# Editing a nanobody against a bacterial cupin

A tyrosine sat at the heart of the site, in an aromatic-rich loop beside a tryptophan and a phenylalanine. It belonged to the target, a bacterial cupin type-2 domain-containing protein, and the binder facing it was a nanobody. Every structure and every verdict on binding here came from computation, with nothing measured experimentally.

Target sequence: MDPKHGNLFADVPVGAPDEIFQPLLERKGLKIERIISNGQASPPGFWYDSPQDEWVMVVSGSAGIECEGDTAPRVMRPGDWLHVPAHCRHRVAWTDGGEPTVWLAVHCDAA

Starting nanobody: QVQLQESGGGLVQPGGSLRLSCAASGTTLKIYKMGWYRQAPGKERELVASIRYTGATSYAESVEGRFTISRDNVKNTLYLQMNSLKPEDTAMYYCRDSTFRSWGQGTQVTVSS

This is the structural model for those sequences.
């Protein structure tokens, strides 16, 4: 198979009505994706629950992620990452309102 | 261009079950986050459940524990399993890709004795 390459900042969509999720690599037990947010957040009362661990980093922009049990969202700036264990409920509390937020997310099977 | 078709609604007694289907046509690479929405008469349309391509799910508090969203990526089909149905679940149900702004015709669910 030929090598593949790209740039997380290439072709960043703006004005989309919801977040954009783009697979970069997928194999059994592993998914890597770019996520683009344009000010979107989780609706009130909605929490993600994933069967896989997620490691997520903000590459540009900013966001707040709330894990169940937190007293306030965790602020994520470029270079910040967070490991969300499988079934740890979490939500996107807010994303930057003035510029796109580019995320890199890695999902892998739980230990 | 992705197109979505809902099916599986019907009339059911309280406590009953139904399974809704949403058949998608077009490339699977364009369907990254899917959701089921519902609209009862005189009410606003509301999100019921969502699922990301990664398998992450979320539910409205009113249906959590009773409804299960799932997706068959090979068949490009979204499902909503509805158990322990209540009269309050009566509504027109719609599926939607997060990138689409238009709604289909939906499938009617009616829960009454």

Residues were numbered sequentially along each chain, without an antibody scheme, and belong to the nanobody unless marked as the target's.

In the starting model, CDR2 ran along the loop bearing target Tyr48 and reached the strand residues nearby. CDR1 lay against target Phe21, the framework met target Phe46, and CDR3 touched target Pro17 and Asp18. Each candidate was made from the best design so far, the baseline, and compared with it.

## Tyrosine in place of Arg52

With tyrosine in place of Arg52, predicted affinity fell sharply. The arginine had rested against target Phe21 and Tyr48 and formed a salt bridge with target Glu33. The candidate could not be placed reliably, plausibly because a neutral ring could not replace that charge pairing.

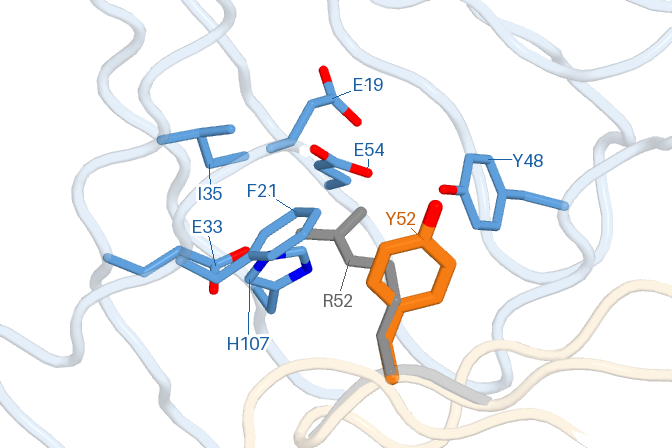
Tyrosine (orange) in place of Arg52 (gray), overlaid on the earlier pose, with target Phe21, Glu33 and Tyr48 in blue. Each close-up shows one of several predicted models, with close polar atoms joined by dashes; a bond that most other predictions lack is treated as absent in the text.

## Methionine in place of Thr54

Methionine in place of Thr54 was strongly disfavored by the calculation. The threonine had nestled against target Lys31 and His107, and no dependable binding pose emerged without it. The longer side chain may have lacked room.

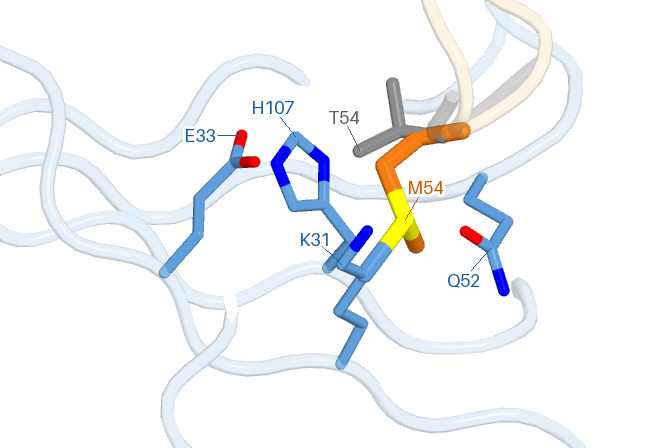
Methionine in place of Thr54, near target Lys31 and His107.

## Lysine in place of Thr57, valine in place of Ser58

Lysine in place of Thr57, together with valine in place of Ser58, was far inferior by the score. Thr57 had shared a backbone hydrogen bond with target Asp49, while Ser58 lay against target Phe46 and Tyr48. The new arrangement was uncertain, and either edit could have disturbed this close pairing of chains.

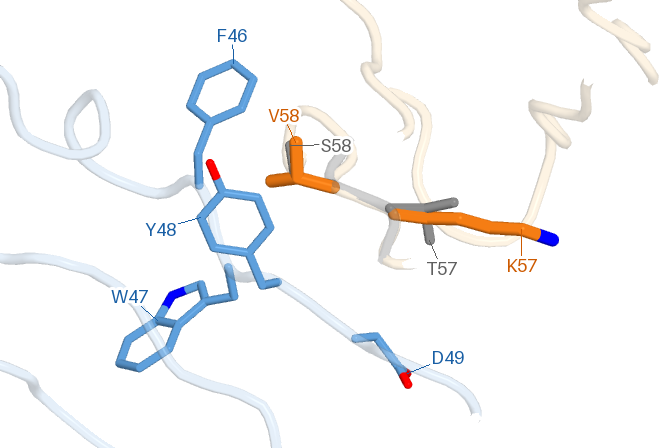
Lysine in place of Thr57 and valine in place of Ser58, along target Phe46 to Asp49.

## Tyrosines in place of Arg52 and Arg101

Tyrosines in place of both Arg52 and Arg101 had a large negative predicted effect. Arg52 had paired with target Glu33 and Arg101 had touched target Pro17, but the model could not settle where their replacements sat. The edit at position 52 had already done similar damage alone, so little could be learned about position 101.

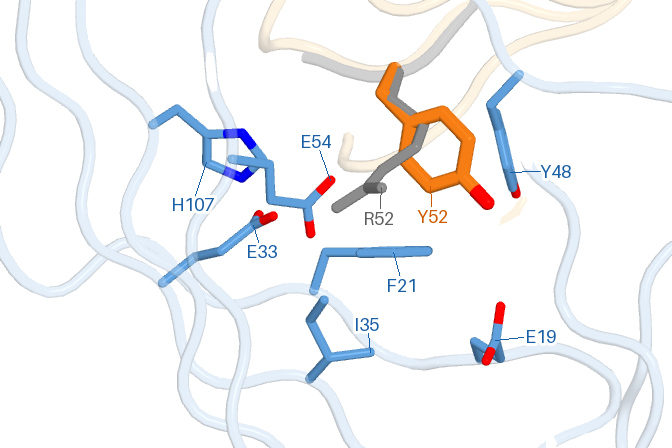
Tyrosine in place of Arg52, overlaid on the earlier pose beside target Phe21, Glu33 and Tyr48.

## Histidine in place of Lys33, aspartate in place of Thr54

Histidine in place of Lys33 and aspartate in place of Thr54 decreased predicted affinity greatly. Lys33, in CDR1, had leaned on target Phe21 and hydrogen-bonded to target Tyr48, while Thr54 met target Lys31 and His107. No trustworthy pose remained. Histidine's shorter reach or an acid near target Glu33 might have been responsible.

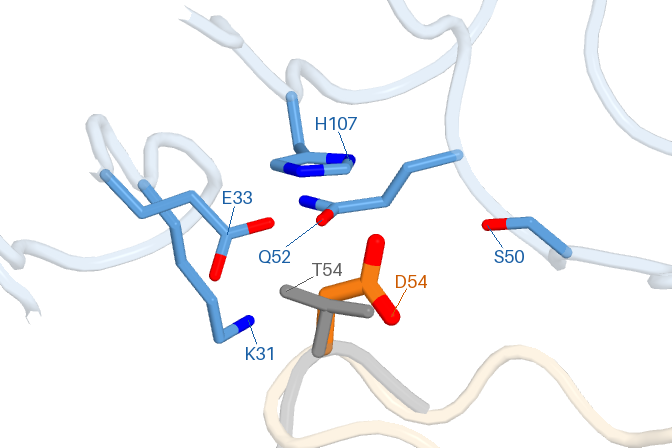
Aspartate in place of Thr54, overlaid on the earlier pose near target Lys31, Glu33 and His107.

## Glutamine in place of Tyr32, lysine in place of Arg52

With glutamine in place of Tyr32 and lysine in place of Arg52, predicted affinity rose. The glutamine preserved CDR1's contact with target Phe21 and Pro23. The lysine still lay against target Phe21 and Tyr48 and bridged to target Glu33, while neighboring Tyr53 gained contact with target Pro23 and Glu33. Slimmer side chains may have let that ring settle closer, though neither edit could be credited separately. Both entered the baseline.

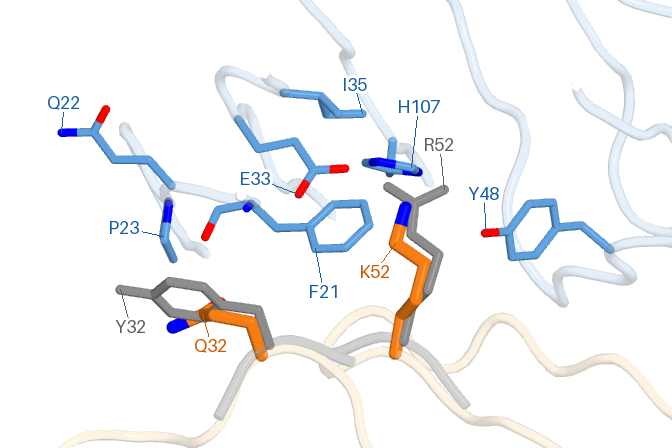
Glutamine in place of Tyr32 and lysine in place of Arg52, with target Phe21, Pro23, Glu33 and Tyr48.

## Glycine in place of Arg101

Glycine in place of Arg101 was favored by the calculation and carried forward. The CDR3 arginine had touched target Pro17, whereas glycine made no consistent contact. The contacts did not explain the gain.

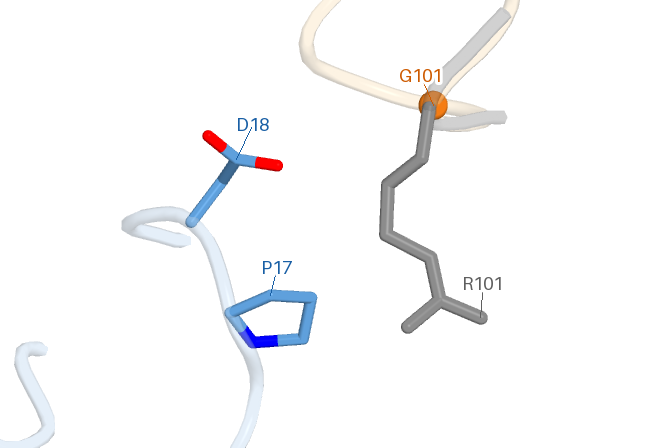
Glycine in place of Arg101, near target Pro17 and Asp18.

## Isoleucine in place of Lys33, lysine in place of Arg96

Isoleucine in place of Lys33, with lysine in place of Arg96, made predicted affinity fall steeply. Isoleucine still met target Phe21 but could not hydrogen-bond to target Tyr48. In CDR3, Arg96's salt bridge with target Asp18 gave way to a glancing contact. Lys52 also lost its bridge to target Glu33, and a new hydrogen bond from Ser58 to the backbone of target Trp47 apparently could not offset these polar losses.

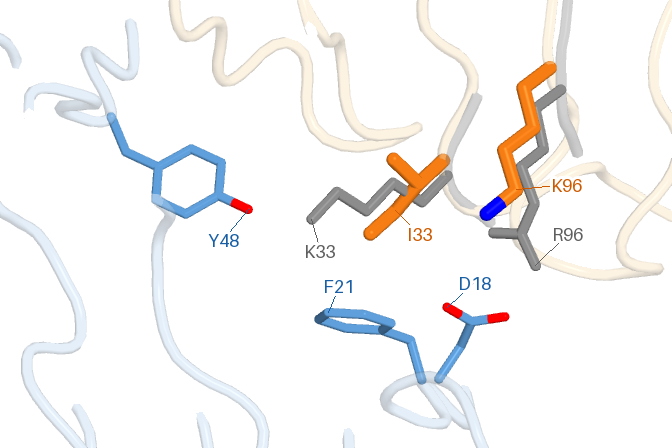
Isoleucine in place of Lys33 and lysine in place of Arg96, with target Asp18, Phe21 and Tyr48.

## Alanine in place of Lys52

For alanine in place of Lys52, the predicted effect was strongly negative. The nanobody no longer took up a well-defined position. A methyl group offered neither lysine's charge for target Glu33 nor its long stem for target Phe21 and Tyr48, which probably explained the loss.

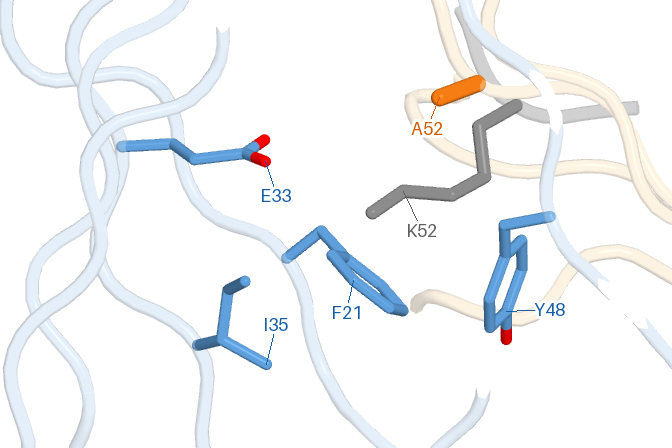
Alanine in place of Lys52, facing target Phe21, Glu33 and Tyr48.

## Glycine in place of Tyr59

Glycine in place of Tyr59 proved far inferior by the score. Both residues only grazed target Gly45 to Trp47. Ser58 gained a hydrogen bond to the backbone of target Trp47, and Tyr53 stopped packing against target Glu33. These shifts hardly explained so large a drop; the tyrosine may have supported CDR2 from within the nanobody.

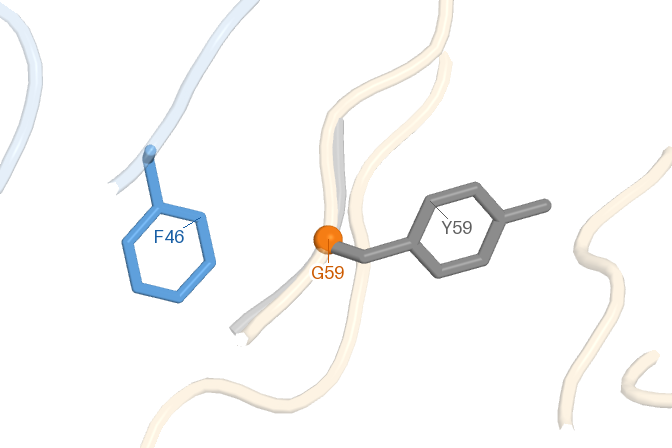
Glycine in place of Tyr59, near target Phe46.

## Threonine in place of Ser58

Threonine in place of Ser58 brought a large decrease in predicted affinity. Serine had fitted against target Phe46 and Tyr48, yet an extra methyl group left the pose unresolved. Branching beside the backbone may have been hard to accommodate, consistent with the earlier candidate carrying valine.

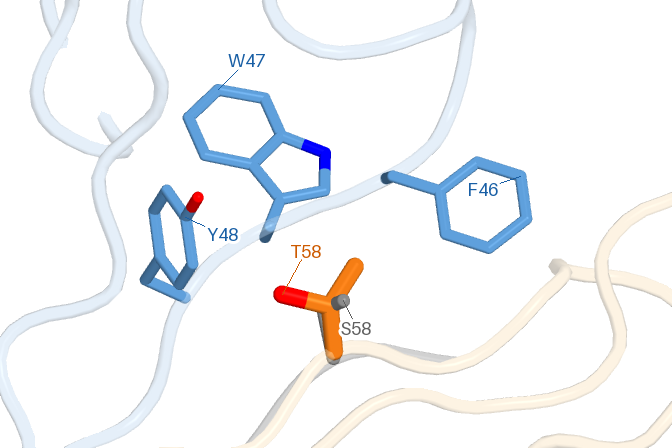
Threonine in place of Ser58, overlaid on the earlier pose beside target Phe46, Trp47 and Tyr48.

## Arginine in place of Tyr53, leucine in place of Tyr59

Arginine in place of Tyr53 and leucine in place of Tyr59 were together disfavored by the calculation. Tyr53 had spread across target Pro23, Glu26, Lys31 and Glu33, hydrogen-bonding to the last. Arginine traded this for a salt bridge with target Glu26, while position 59 stayed peripheral. Ser58 gained a hydrogen bond to target Trp47's backbone, but Lys52 lost its bridge to target Glu33 and Ser98 left target Asp18. The gains seemingly fell short of the losses.

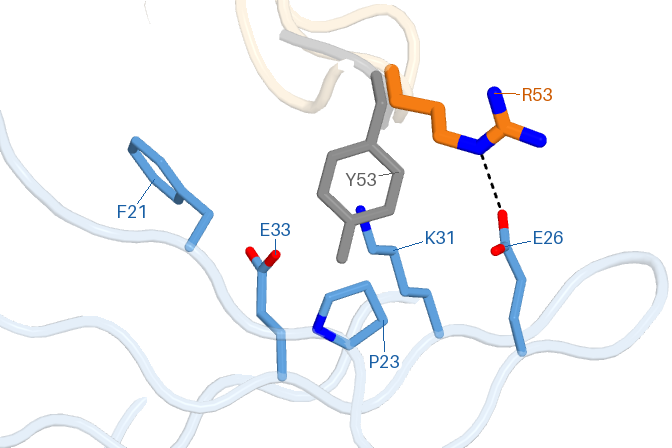
Arginine in place of Tyr53, among target Pro23, Glu26, Lys31 and Glu33.

## Proline in place of Ser58

With proline in place of Ser58, predicted affinity fell a long way. Serine's fit against target Phe46 and Tyr48 gave way to an unreliable model of the complex. Proline's rigid ring may have distorted the backbone just where Thr57 paired with target Asp49.

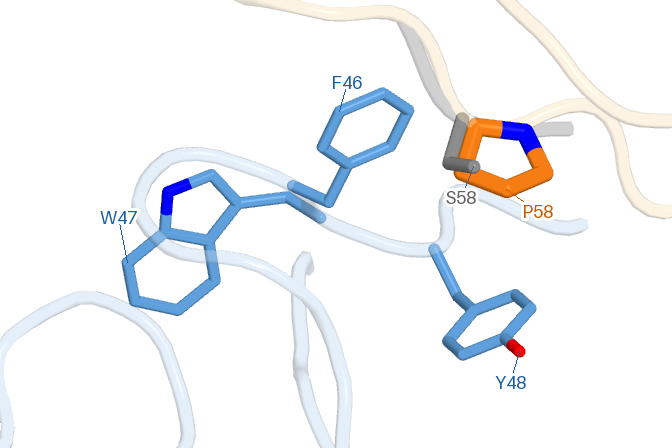
Proline in place of Ser58, beside target Phe46, Trp47 and Tyr48.

## Methionine in place of Ser58

Methionine in place of Ser58 was superior by the score and joined the baseline. It retained serine's contacts with target Phe46 and Tyr48 and extended to target Ser42 and Trp47. Being flexible and unbranched, it could presumably lie along the aromatic loop without crowding the backbone. Elsewhere, Tyr53 let go of target Pro23 and Glu33 and hydrogen-bonded to target Glu26.

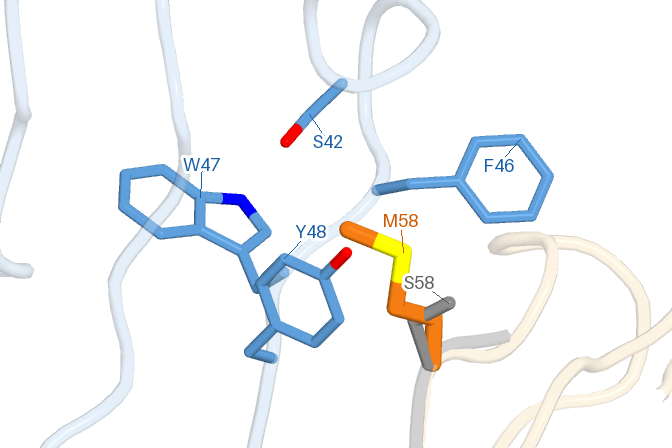
Methionine in place of Ser58, beside target Ser42, Phe46, Trp47 and Tyr48.

## Leucine in place of Ala56, glutamate in place of Tyr59

Leucine in place of Ala56, with glutamate in place of Tyr59, had a strongly negative predicted effect. Leucine kept alanine's contact with target Ser50 and added target Tyr48, while glutamate merely skimmed the loop. However, Lys33 lost its hydrogen bond to target Tyr48, and Lys52 its contact with that ring. Tyr53 moved its hydrogen bond from target Glu26 to Glu33. Leucine may have displaced the lysines, or removing Tyr59 may have unsettled CDR2.

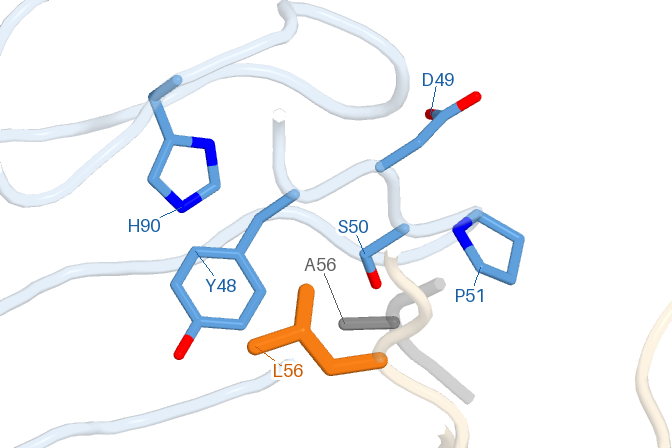
Leucine in place of Ala56, near target Tyr48, Asp49 and Ser50.

## Glutamate in place of Gly55

Glutamate in place of Gly55 left predicted affinity essentially unchanged and was not kept. The CDR2 glycine had only brushed target Asp49 and Pro51. Glutamate rested against that proline, but an added contact at what seemed to be the rim brought no clear benefit.

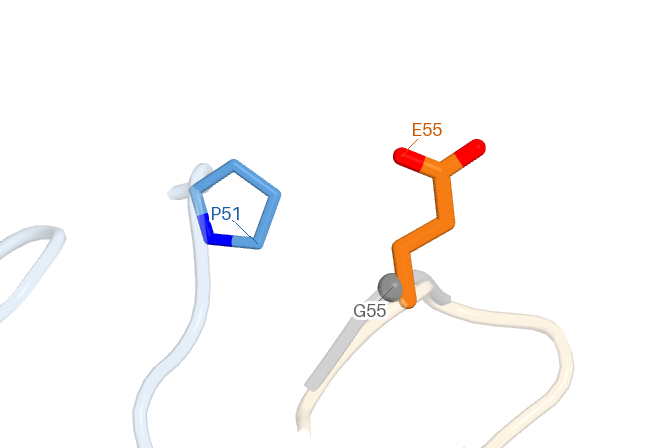
Glutamate in place of Gly55, next to target Pro51.

## Tyrosine in place of Lys52

Tyrosine in place of Lys52 was heavily disfavored by the calculation. The ring maintained contact with target Phe21 and Tyr48, even hydrogen-bonding to the latter, but the salt bridge with target Glu33 was gone. Tyr53 left target Glu26 and hydrogen-bonded to target Glu33 instead. Since position 52 still met both aromatic rings, its missing charge was the likeliest cause.

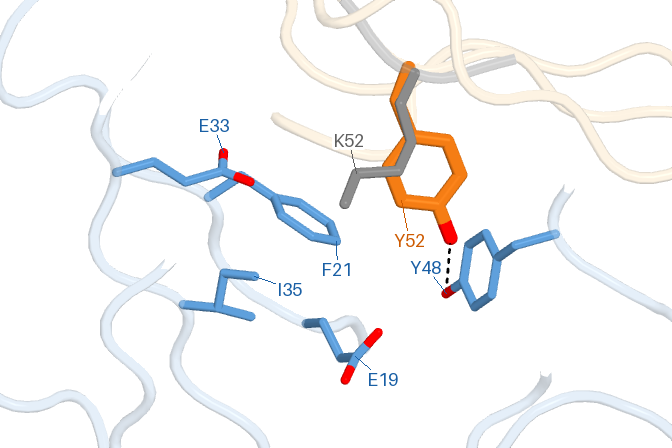
Tyrosine in place of Lys52, facing target Phe21, Glu33 and Tyr48.

## The resulting design

The best design carried glutamine in place of Tyr32, lysine in place of Arg52, methionine in place of Ser58 and glycine in place of Arg101. It was far superior to the start by the score, and its interface was modelled with confidence.

Final nanobody: QVQLQESGGGLVQPGGSLRLSCAASGTTLKIQKMGWYRQAPGKERELVASIKYTGATMYAESVEGRFTISRDNVKNTLYLQMNSLKPEDTAMYYCRDSTFGSWGQGTQVTVSS

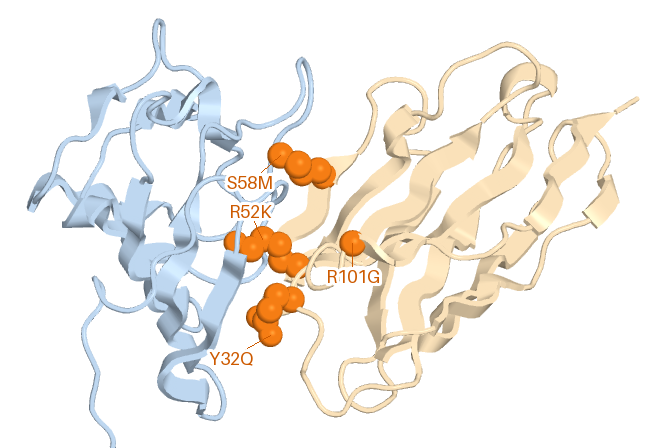
The whole final complex, with the target pale blue, the nanobody pale orange and the side chains changed from the start as orange spheres.

## What the predictions favored against this target

CDR2 carried most of the modelled interface. The predictions favored a long, positive side chain at position 52, lying against target Phe21 and Tyr48 and pairing with target Glu33. At position 58 they favored unbranched, hydrophobic methionine along the aromatic loop. Between these, the best design kept an aromatic Tyr53, compact residues at 54 and 56, and the backbone pairing of Thr57 with target Asp49.

Around that core, Gln32 and Lys33 covered target Phe21, Lys33 hydrogen-bonded to target Tyr48, and framework Leu47 and Ala60 met target Phe46. Salt bridges joined Lys30 to target Glu26, Glu64 to target Arg89, and Arg96 to target Asp18. Position 101 needed no side chain.

The predictions argued against a neutral residue at 52, methionine at 54, and threonine or proline at 58. Candidates replacing Lys33, Tyr53 or Arg96 also lost ground, although always alongside another edit. So did every candidate that replaced Tyr59, a residue that scarcely reached the target at all.